Scientist: What surface does this antibody Fv cover?

Colleague: It covers helices, strands and loops on the ribonuclease P protein component from Alistipes, where hydrophobic side chains lie among arginines and lysines. All structures and outcomes here are computed, and none has been checked by experiment.

Scientist: These are the sequences, numbered sequentially along each chain rather than by an antibody scheme.

Target: MSQIEPATLPKSERLHSLAAVRRLFTDGDSGFVYPFRYNVFIESSTSPSVEVLFSVPKRNHKRANKRNLLRRRTKEAYRLNKSTLSAAAQAKGVSVDISFVYSTKEVLPYKTIANAVSKILAEIALRA

Starting design: VH: QVQLQQWGAGLLKPSETLSLTCAVYGGSFNWFYYSWIRQPPGKGLEWIGEIEYTGNTQYNPSLKSRVTISVDTSKNQFSLKLSSVTAADTAVYYCARIRAGPFSILIDNWGQGTLVTVSS VL: DVVMTQSPLSLPVTPGEPASISCRSSQSLVDDVGYNQLDWYLQKPGQSPQLLIYLALLRLSGVPDRFSGSGSGTDFTLKISRVEAEDVGVYYCMQSEEAPLTFGQGTKVEIK

This is the structural model for those sequences.
């Protein structure tokens, strides 16, 4: 019942989503706050928003349950700390796309993940 | 432009240790994975393993007992050692840089390749 | 290990004609967020491999638009709409969904 994020994309939405990936990859800024590599793309918008994606590469964590745990911890940290960035995006009239890529083989505790997510969001809010 | 240049001995006897080094020029060393990939003559590509710039490794299970990949961040270099070689290890060895993007990993640069021949 | 199977293994072509290369994986390459972790490489004669297509569909910057990728799940295709002499070489698909990273056997494209 409680599914945090759908894992599927229809073909037409994949082309739209792949355009966003291309923009993050080619035009976005990159950063690193252990354990995350992150990418951010900011653009002016009449409907300001923040969209986020969380990736836990299978090559580093073969077991799906560990990837789901890490993704769930990251999503929860984002949910509890997103207000500053959301407010900044609204005030400045921008849309923000962010990717978080979990980049260690260690299964880190929530507190470590949350501290990193909070720092990343604060850094992005200052740039926005 | 990022360039990977590799070097090391190209002729070995059985039981010796293969040792290759790769240096990264013209771009950032940090924030990437570095890999070794080999290609036996006339055959396809085999991933040997990778190392993150921080030192974390992952190896192909087929080679894991014999392979060590290392990084020297002060020199922007990484290396391959493959112990106890046999004729089956004769191949062109490539170093490579792996970029991890928001939704993908991709090998964005390859070294020039080094033919390593293990005599019988 | 994820097995990658290409067909054909040899593809002689006439310049100006289309070419199509198939790649099948032994399991789905769709990741947890819905993207296909399938790339295409070209190894020209005497050269190192070079990336053409990533995420099954996206051309790397600088790759001509005559190259296109398609497919999802376990079935993928690389198409060249009009083969040119510079397109000869061996084409490889590679999966990055699971370690070890694995390649197809290669498809040798040559001018006949």
């Amino acid at each position: 019942m409680s599914q945090i994020e759908p894992a599927t994309l229809p073909k037409s939405e994949r082309l739209h989503s792949l355009a966003a990936v291309r923009r993050l990859f080619t035009d976005g800024d990159s950063g690193f706050v252990y354990p995350f590599r992150y990418n951010v793309f900011i653009e002016s918008s009449t409907s300001p928003s923040v969209e986020v994606l969380f990736s836990v590469p299978k090559r580093n964590h073969k077991r799906a349950n560990k990837r789901n745990l890490l993704r769930r911890r990251t999503k929860e940290a984002y949910r509890l700390n997103k207000s500053t960035l959301s407010a900044a995006a609204q005030a400045k009239g921008v849309s923000v796309d962010i990717s978080f890529v979990y980049s260690t083989k260690e299964v880190l505790p929530y507190k470590t993940i949350a501290n990193a997510v909070s720092k990343i969001l604060a850094e992005i809010a200052l740039r926005a | 432009q990022v360039q990977l240049q590799q070097w090391g001995a190209g002729l070995l006897k059985p039981s010796e240790t293969l040792s290759l080094t790769c240096a990264v020029y013209g771009g950032s060393f940090n924030w990437f994975y570095y890999s070794w990939i080999r290609q036996p003559p006339g055959k396809g590509l085999e991933w040997i393993g990778e190392i993150e710039y921080t030192g974390n490794t992952q190896y192909n299970p087929s080679l894991k007992s014999r392979v060590t990949i290392s990084v020297d961040t002060s020199k922007n270099q990484f290396s391959l050692k493959l112990s106890s070689v046999t004729a089956a290890d004769t191949a062109v060895y490539y170093c490579a840089r792996i970029r991890a993007g928001p939704f993908s990993i991709l090998i964005d640069n390859w070294g020039q390749g080094t033919l390593v021949t293990v005599s019988s | 290990d994820v097995v990658m199977t290409q067909s054909p293994l040899s593809l002689p072509v006439t310049p100006g004609e289309p070419a199509s290369i198939s790649c099948r994986s032994s399991q789905s390459l769709v990741d947890d967020v819905g993207y296909n972790q399938l790339d295409w490489y070209l190894q020209k004669p005497g050269q190192s491999p070079q990336l053409l297509i990533y995420l099954a569909l996206l051309r790397l910057s600088g790759v001509p638009d005559r190259f296109s990728g398609s497919g999802s799940g376990t079935d993928f295709t690389l198409k060249i709409s009009r083969v040119e002499a510079e397109d000869v070489g061996v084409y490889y698909c590679m999966q990055s969904e699971e370690a070890p990273l694995t390649f197809g056997q290669g498809t040798k494209v040559e001018i006949k």

Does heavy-chain R99Y with light-chain Y54R gain or lose affinity?

Colleague: It loses predicted affinity. Both original residues, in CDR-H3 and the light-chain framework, rest against target F25. The variant has no reliable pose, so I can only infer that F25 prefers the original arrangement. The start remains the working design.

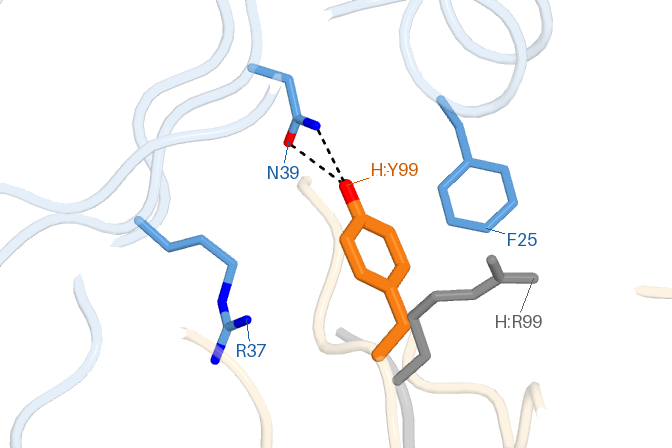
Heavy-chain R99Y near target F25, R37 and N39, with the old side chain gray, the new one orange and target residues blue. These views use one predicted model apiece and draw its polar contacts as dashes; the text counts only contacts that most of the models share.

Scientist: Is heavy-chain N56D a help, a hindrance or neither?

Colleague: A predicted hindrance, so it is dropped. This CDR-H2 asparagine has no consistent target contact, and the variant cannot be placed with confidence, leaving the loss unexplained.

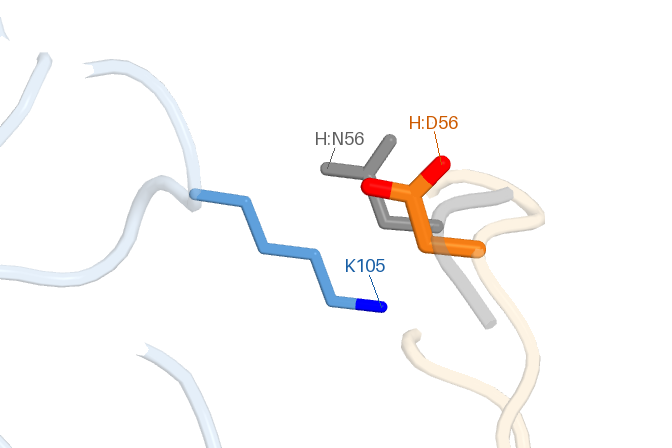
Heavy-chain N56D near target K105.

Scientist: Will heavy-chain L106A with light-chain V33D bind worse?

Colleague: No, it is predicted to bind better, and both edits enter the working design. The smaller CDR-H3 alanine still meets target F25. The CDR-L1 aspartate grazes target L9 and F54, as valine does, and also R71, whose charge may suit it.

Nearby, heavy-chain P102 trades target F25 for V21, and heavy-chain F103 gains target F54 and S55, though heavy-chain Q58 loses a hydrogen bond to target R59. Neither edit can be credited alone.

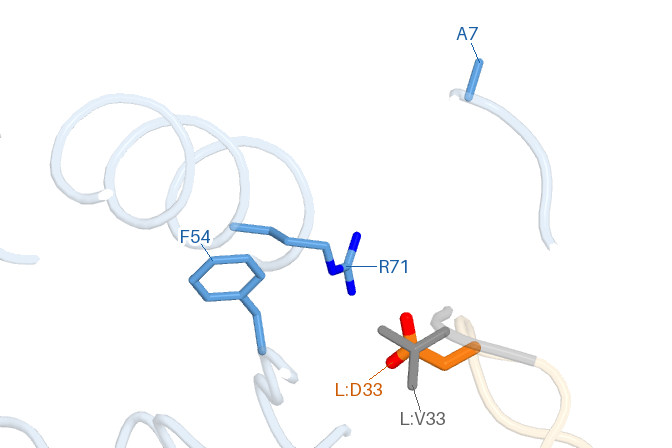
Light-chain V33D near target A7, F54 and R71.

Scientist: Should heavy-chain W31I bind worse than the working design?

Colleague: No, it should bind far better, and it is kept. In CDR-H1, tryptophan lies against target G31 and F32. Isoleucine lies against target S30 and G31, preserving the backbone hydrogen bond to target R37.

Heavy-chain Y53 now covers target F32, while target R37 gains a backbone hydrogen bond from heavy-chain N30 and a salt bridge with heavy-chain E52. Removing the bulky ring plausibly lets these neighbours settle in.

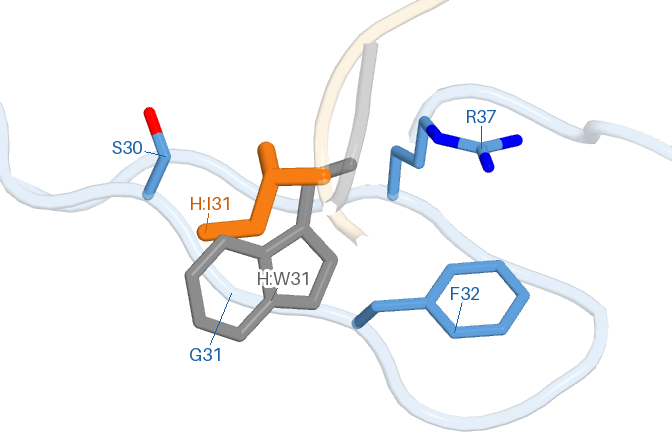
Heavy-chain W31I near target S30, G31, F32 and R37.

Scientist: Is binding lost with heavy-chain Y33F and I105L?

Colleague: No, predicted binding improves, and both are carried forward. The CDR-H1 ring, without its hydroxyl, stays against target R37 and adds S103. The CDR-H3 leucine keeps target R59, adds a backbone hydrogen bond to it and reaches target P57, perhaps because its branching fits better.

Heavy-chain T54 also gains target F32, and light-chain L60 and L101 gain target F25 and R59, respectively. This step doesn't separate the two edits.

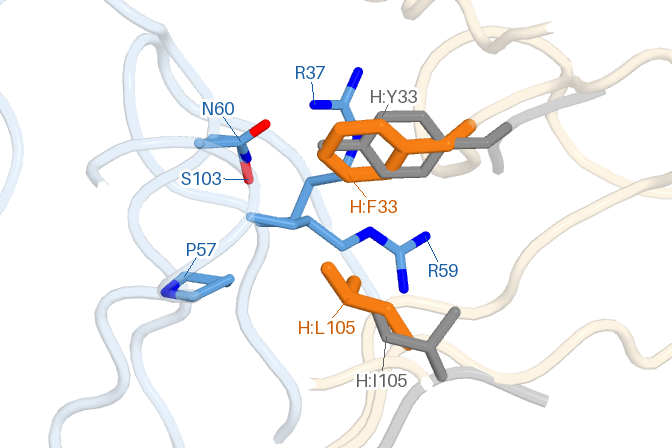
Heavy-chain Y33F and I105L near target R37, P57, R59, N60 and S103.

Scientist: What does heavy-chain I98V do to binding?

Colleague: Nothing notable; modelled binding holds steady, and isoleucine stays. Either side chain at this CDR-H3 position only brushes target R59, so trimming a carbon probably matters little.

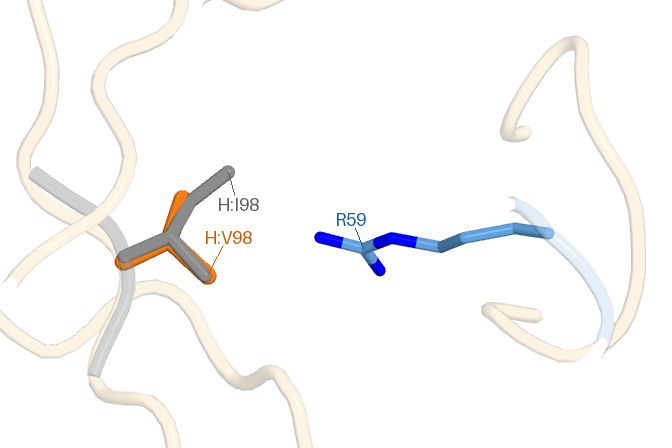
Heavy-chain I98V near target R59.

Scientist: Tell me whether heavy-chain Q58N with R99Q gains or loses affinity.

Colleague: It loses a great deal of predicted affinity, so neither is kept. In the working design, heavy-chain Q58 in CDR-H2 hydrogen-bonds to target N60 and the R59 backbone, and touches target K105. The shorter asparagine loses the N60 bond.

Glutamine at heavy-chain 99 retains target F25 and adds a backbone hydrogen bond to target R37. However, heavy-chain N30 and E52 release R37, and heavy-chain T54 leaves target F32. Either edit could be responsible.

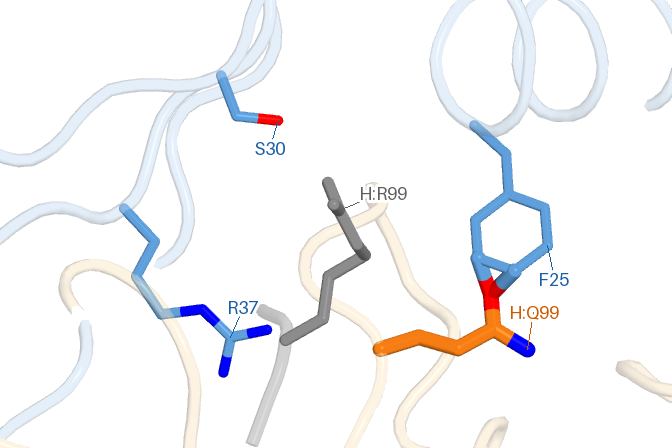
Heavy-chain R99Q near target F25, S30 and R37.

Scientist: What is your verdict on heavy-chain R99Q with G101A?

Colleague: A large predicted hindrance, and both are dropped. Glutamine makes the same contacts as in the previous step. The CDR-H3 glycine skims target F25, N39 and V101, whereas alanine presses on F25.

Despite new contacts elsewhere, heavy-chain N30 and E52 again lose target R37. That repetition casts suspicion on R99Q, although it isn't isolated.

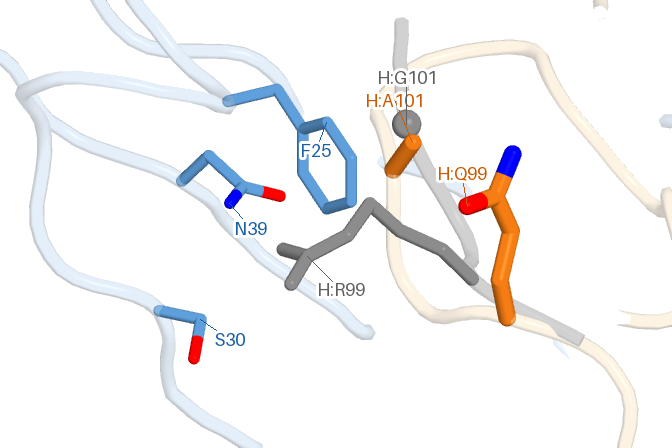
Heavy-chain R99Q and G101A near target F25, S30 and N39.

Scientist: Is heavy-chain N56D with G101A going to bind worse?

Colleague: Yes, worse in the prediction, so the working design stands. Heavy-chain N56 by now hydrogen-bonds to target T104, while aspartate only grazes target T104 and K105. Alanine again meets target F25, but heavy-chain S104 loses that ring, and heavy-chain T54 loses target F32 and Y34. Aspartate's side chain cannot donate a hydrogen bond as asparagine's can, which may contribute here.

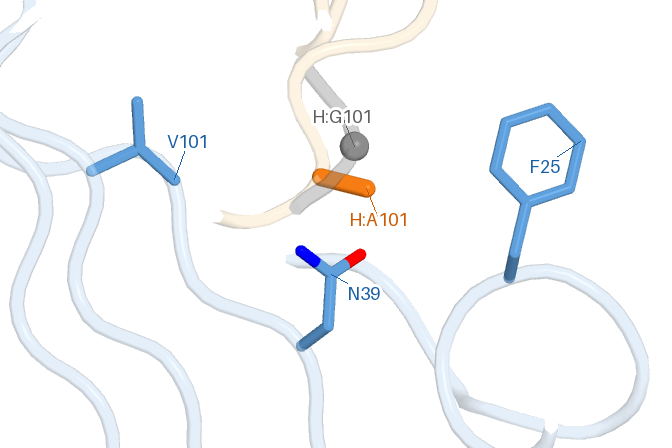
Heavy-chain G101A near target F25, N39 and V101.

Scientist: Should heavy-chain F32E with light-chain A99D bind worse than the working design?

Colleague: Yes, it is expected to bind far worse, and neither is adopted. The original CDR-H1 and CDR-L3 residues hardly reach target R37 and R59, respectively, and the new acids form salt bridges with them.

Yet heavy-chain N30 and E52 lose target R37, and heavy-chain T54 loses target F32. The added acids may compete with existing partners, or cost more to strip of water than their bridges repay.

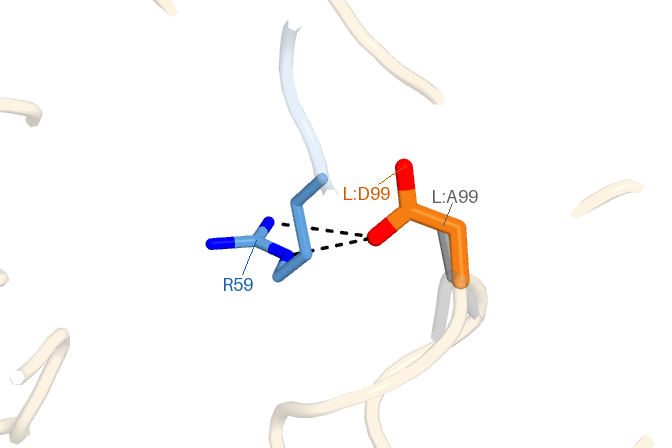
Light-chain A99D near target R59, with the old binder laid onto the new pose.

Scientist: Is binding lost with heavy-chain G101N and light-chain L101N?

Colleague: Yes, predicted binding declines sharply, and both are discarded. The glycine lies close to target F25, N39 and V101, and the CDR-L3 leucine rests on target R59. With no trustworthy pose for the variant, crowding at the glycine and lost hydrophobic contact at the leucine are only guesses.

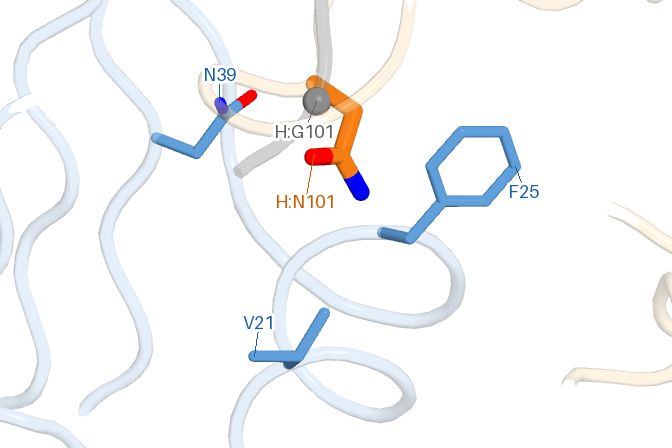
Heavy-chain G101N near target V21, F25 and N39, with the variant laid onto the earlier design's pose.

Scientist: What does heavy-chain P102M do to binding?

Colleague: It greatly weakens computed binding, so proline stays. This CDR-H3 proline nestles among target V21, L24, F25, L53 and S99, of which methionine keeps only F25. The pose shifts, and although new contacts form, heavy-chain I31 leaves target S30 and G31. The compact, rigid ring probably both fills this hollow and shapes the loop.

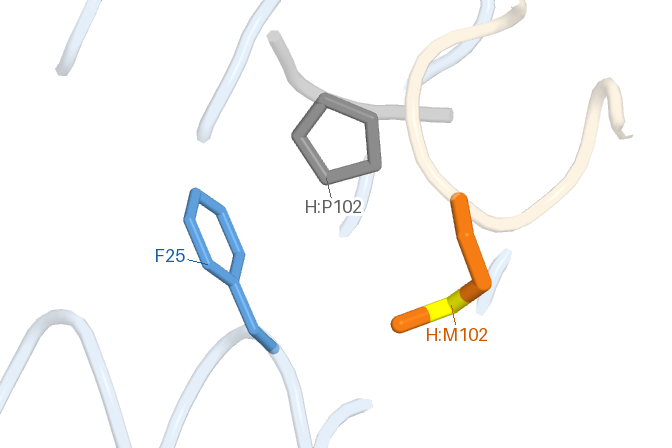
Heavy-chain P102M near target F25, with the old binder laid onto the new pose.

Scientist: Does heavy-chain A100M with light-chain D33Y gain or lose affinity?

Colleague: It loses predicted affinity, and neither is retained. Where aspartate only brushes target F54 and R71, tyrosine lies against both and target S55, hydrogen-bonding to target R71 and the backbone of F54 and V56.

In CDR-H3, however, methionine keeps target V101 and gains P57 while giving up alanine's contact with target R37 and its backbone hydrogen bond to target N39. Heavy-chain F33 and T54 also lose contacts. Methionine's bulk may outweigh tyrosine's additions, but their separate effects are unknown.

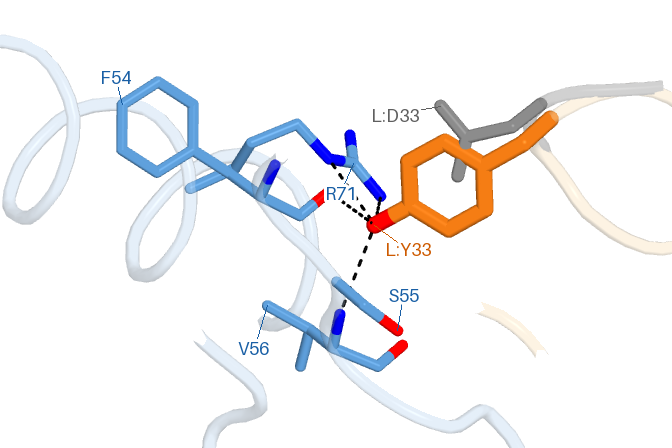
Light-chain D33Y near target F54, S55, V56 and R71.

Scientist: Is light-chain A99V a help, a hindrance or neither?

Colleague: Neither, really, in the prediction, so alanine stays. Valine makes fuller contact with target R59, but light-chain E98 loses its packing against target K58, and the two may cancel.

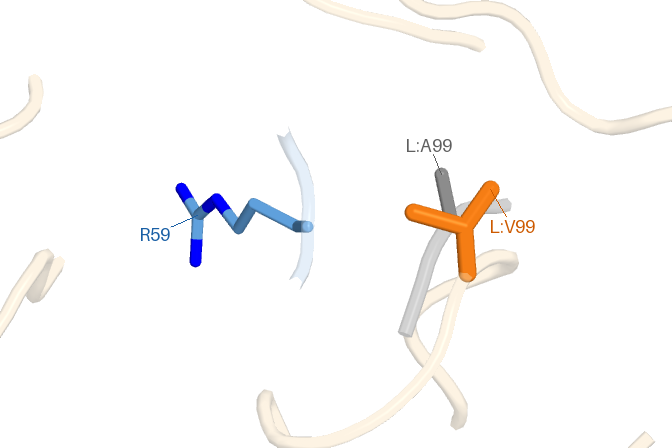
Light-chain A99V near target R59.

Scientist: Which design comes out best overall?

Colleague: The one carrying heavy-chain W31I, Y33F, I105L and L106A with light-chain V33D. It is predicted to bind far better than the start, with a confidently modelled interface.

Final design: VH: QVQLQQWGAGLLKPSETLSLTCAVYGGSFNIFFYSWIRQPPGKGLEWIGEIEYTGNTQYNPSLKSRVTISVDTSKNQFSLKLSSVTAADTAVYYCARIRAGPFSLAIDNWGQGTLVTVSS VL: DVVMTQSPLSLPVTPGEPASISCRSSQSLVDDDGYNQLDWYLQKPGQSPQLLIYLALLRLSGVPDRFSGSGSGTDFTLKISRVEAEDVGVYYCMQSEEAPLTFGQGTKVEIK

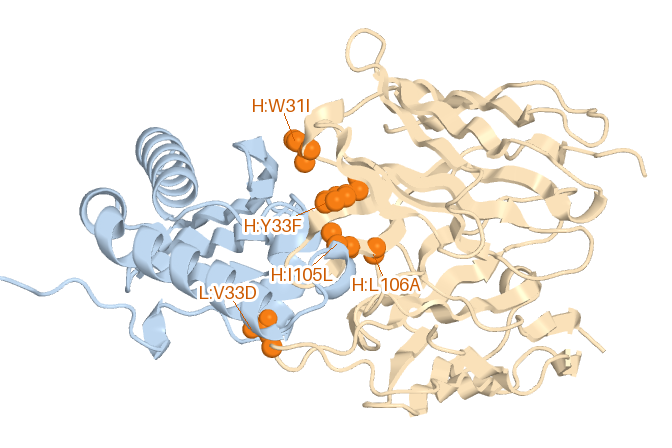
The whole final complex, with the target pale blue, the binder pale orange and side chains that differ from the start as orange spheres.

Scientist: So what does this target want from a binder?

Colleague: The predictions favor a closely fitting CDR-H3 over target V21, L24, F25 and L53. On the heavy chain, that means proline at 102, aromatic F103, small residues at 100, 101 and 106, and arginine retained at 99. Of these, only the proline is examined by a single edit.

Around target F32 and R37, they favor isoleucine over tryptophan at heavy-chain 31, supported by heavy-chain N30, F33, E52, Y53 and T54. The neutral amides of heavy-chain N56 and Q58 suit target T104 and N60, and heavy-chain L105 suits target P57 and R59.

Acids meet the basic residues: heavy-chain E50 pairs with target R59, light-chain D32 with target R67 and R71, and light-chain E98 with target K58. Even so, the predictions argue against adding acids simply because the target is basic, enlarging the small CDR-H3 residues, or gaining new contacts at the expense of the network around target R37.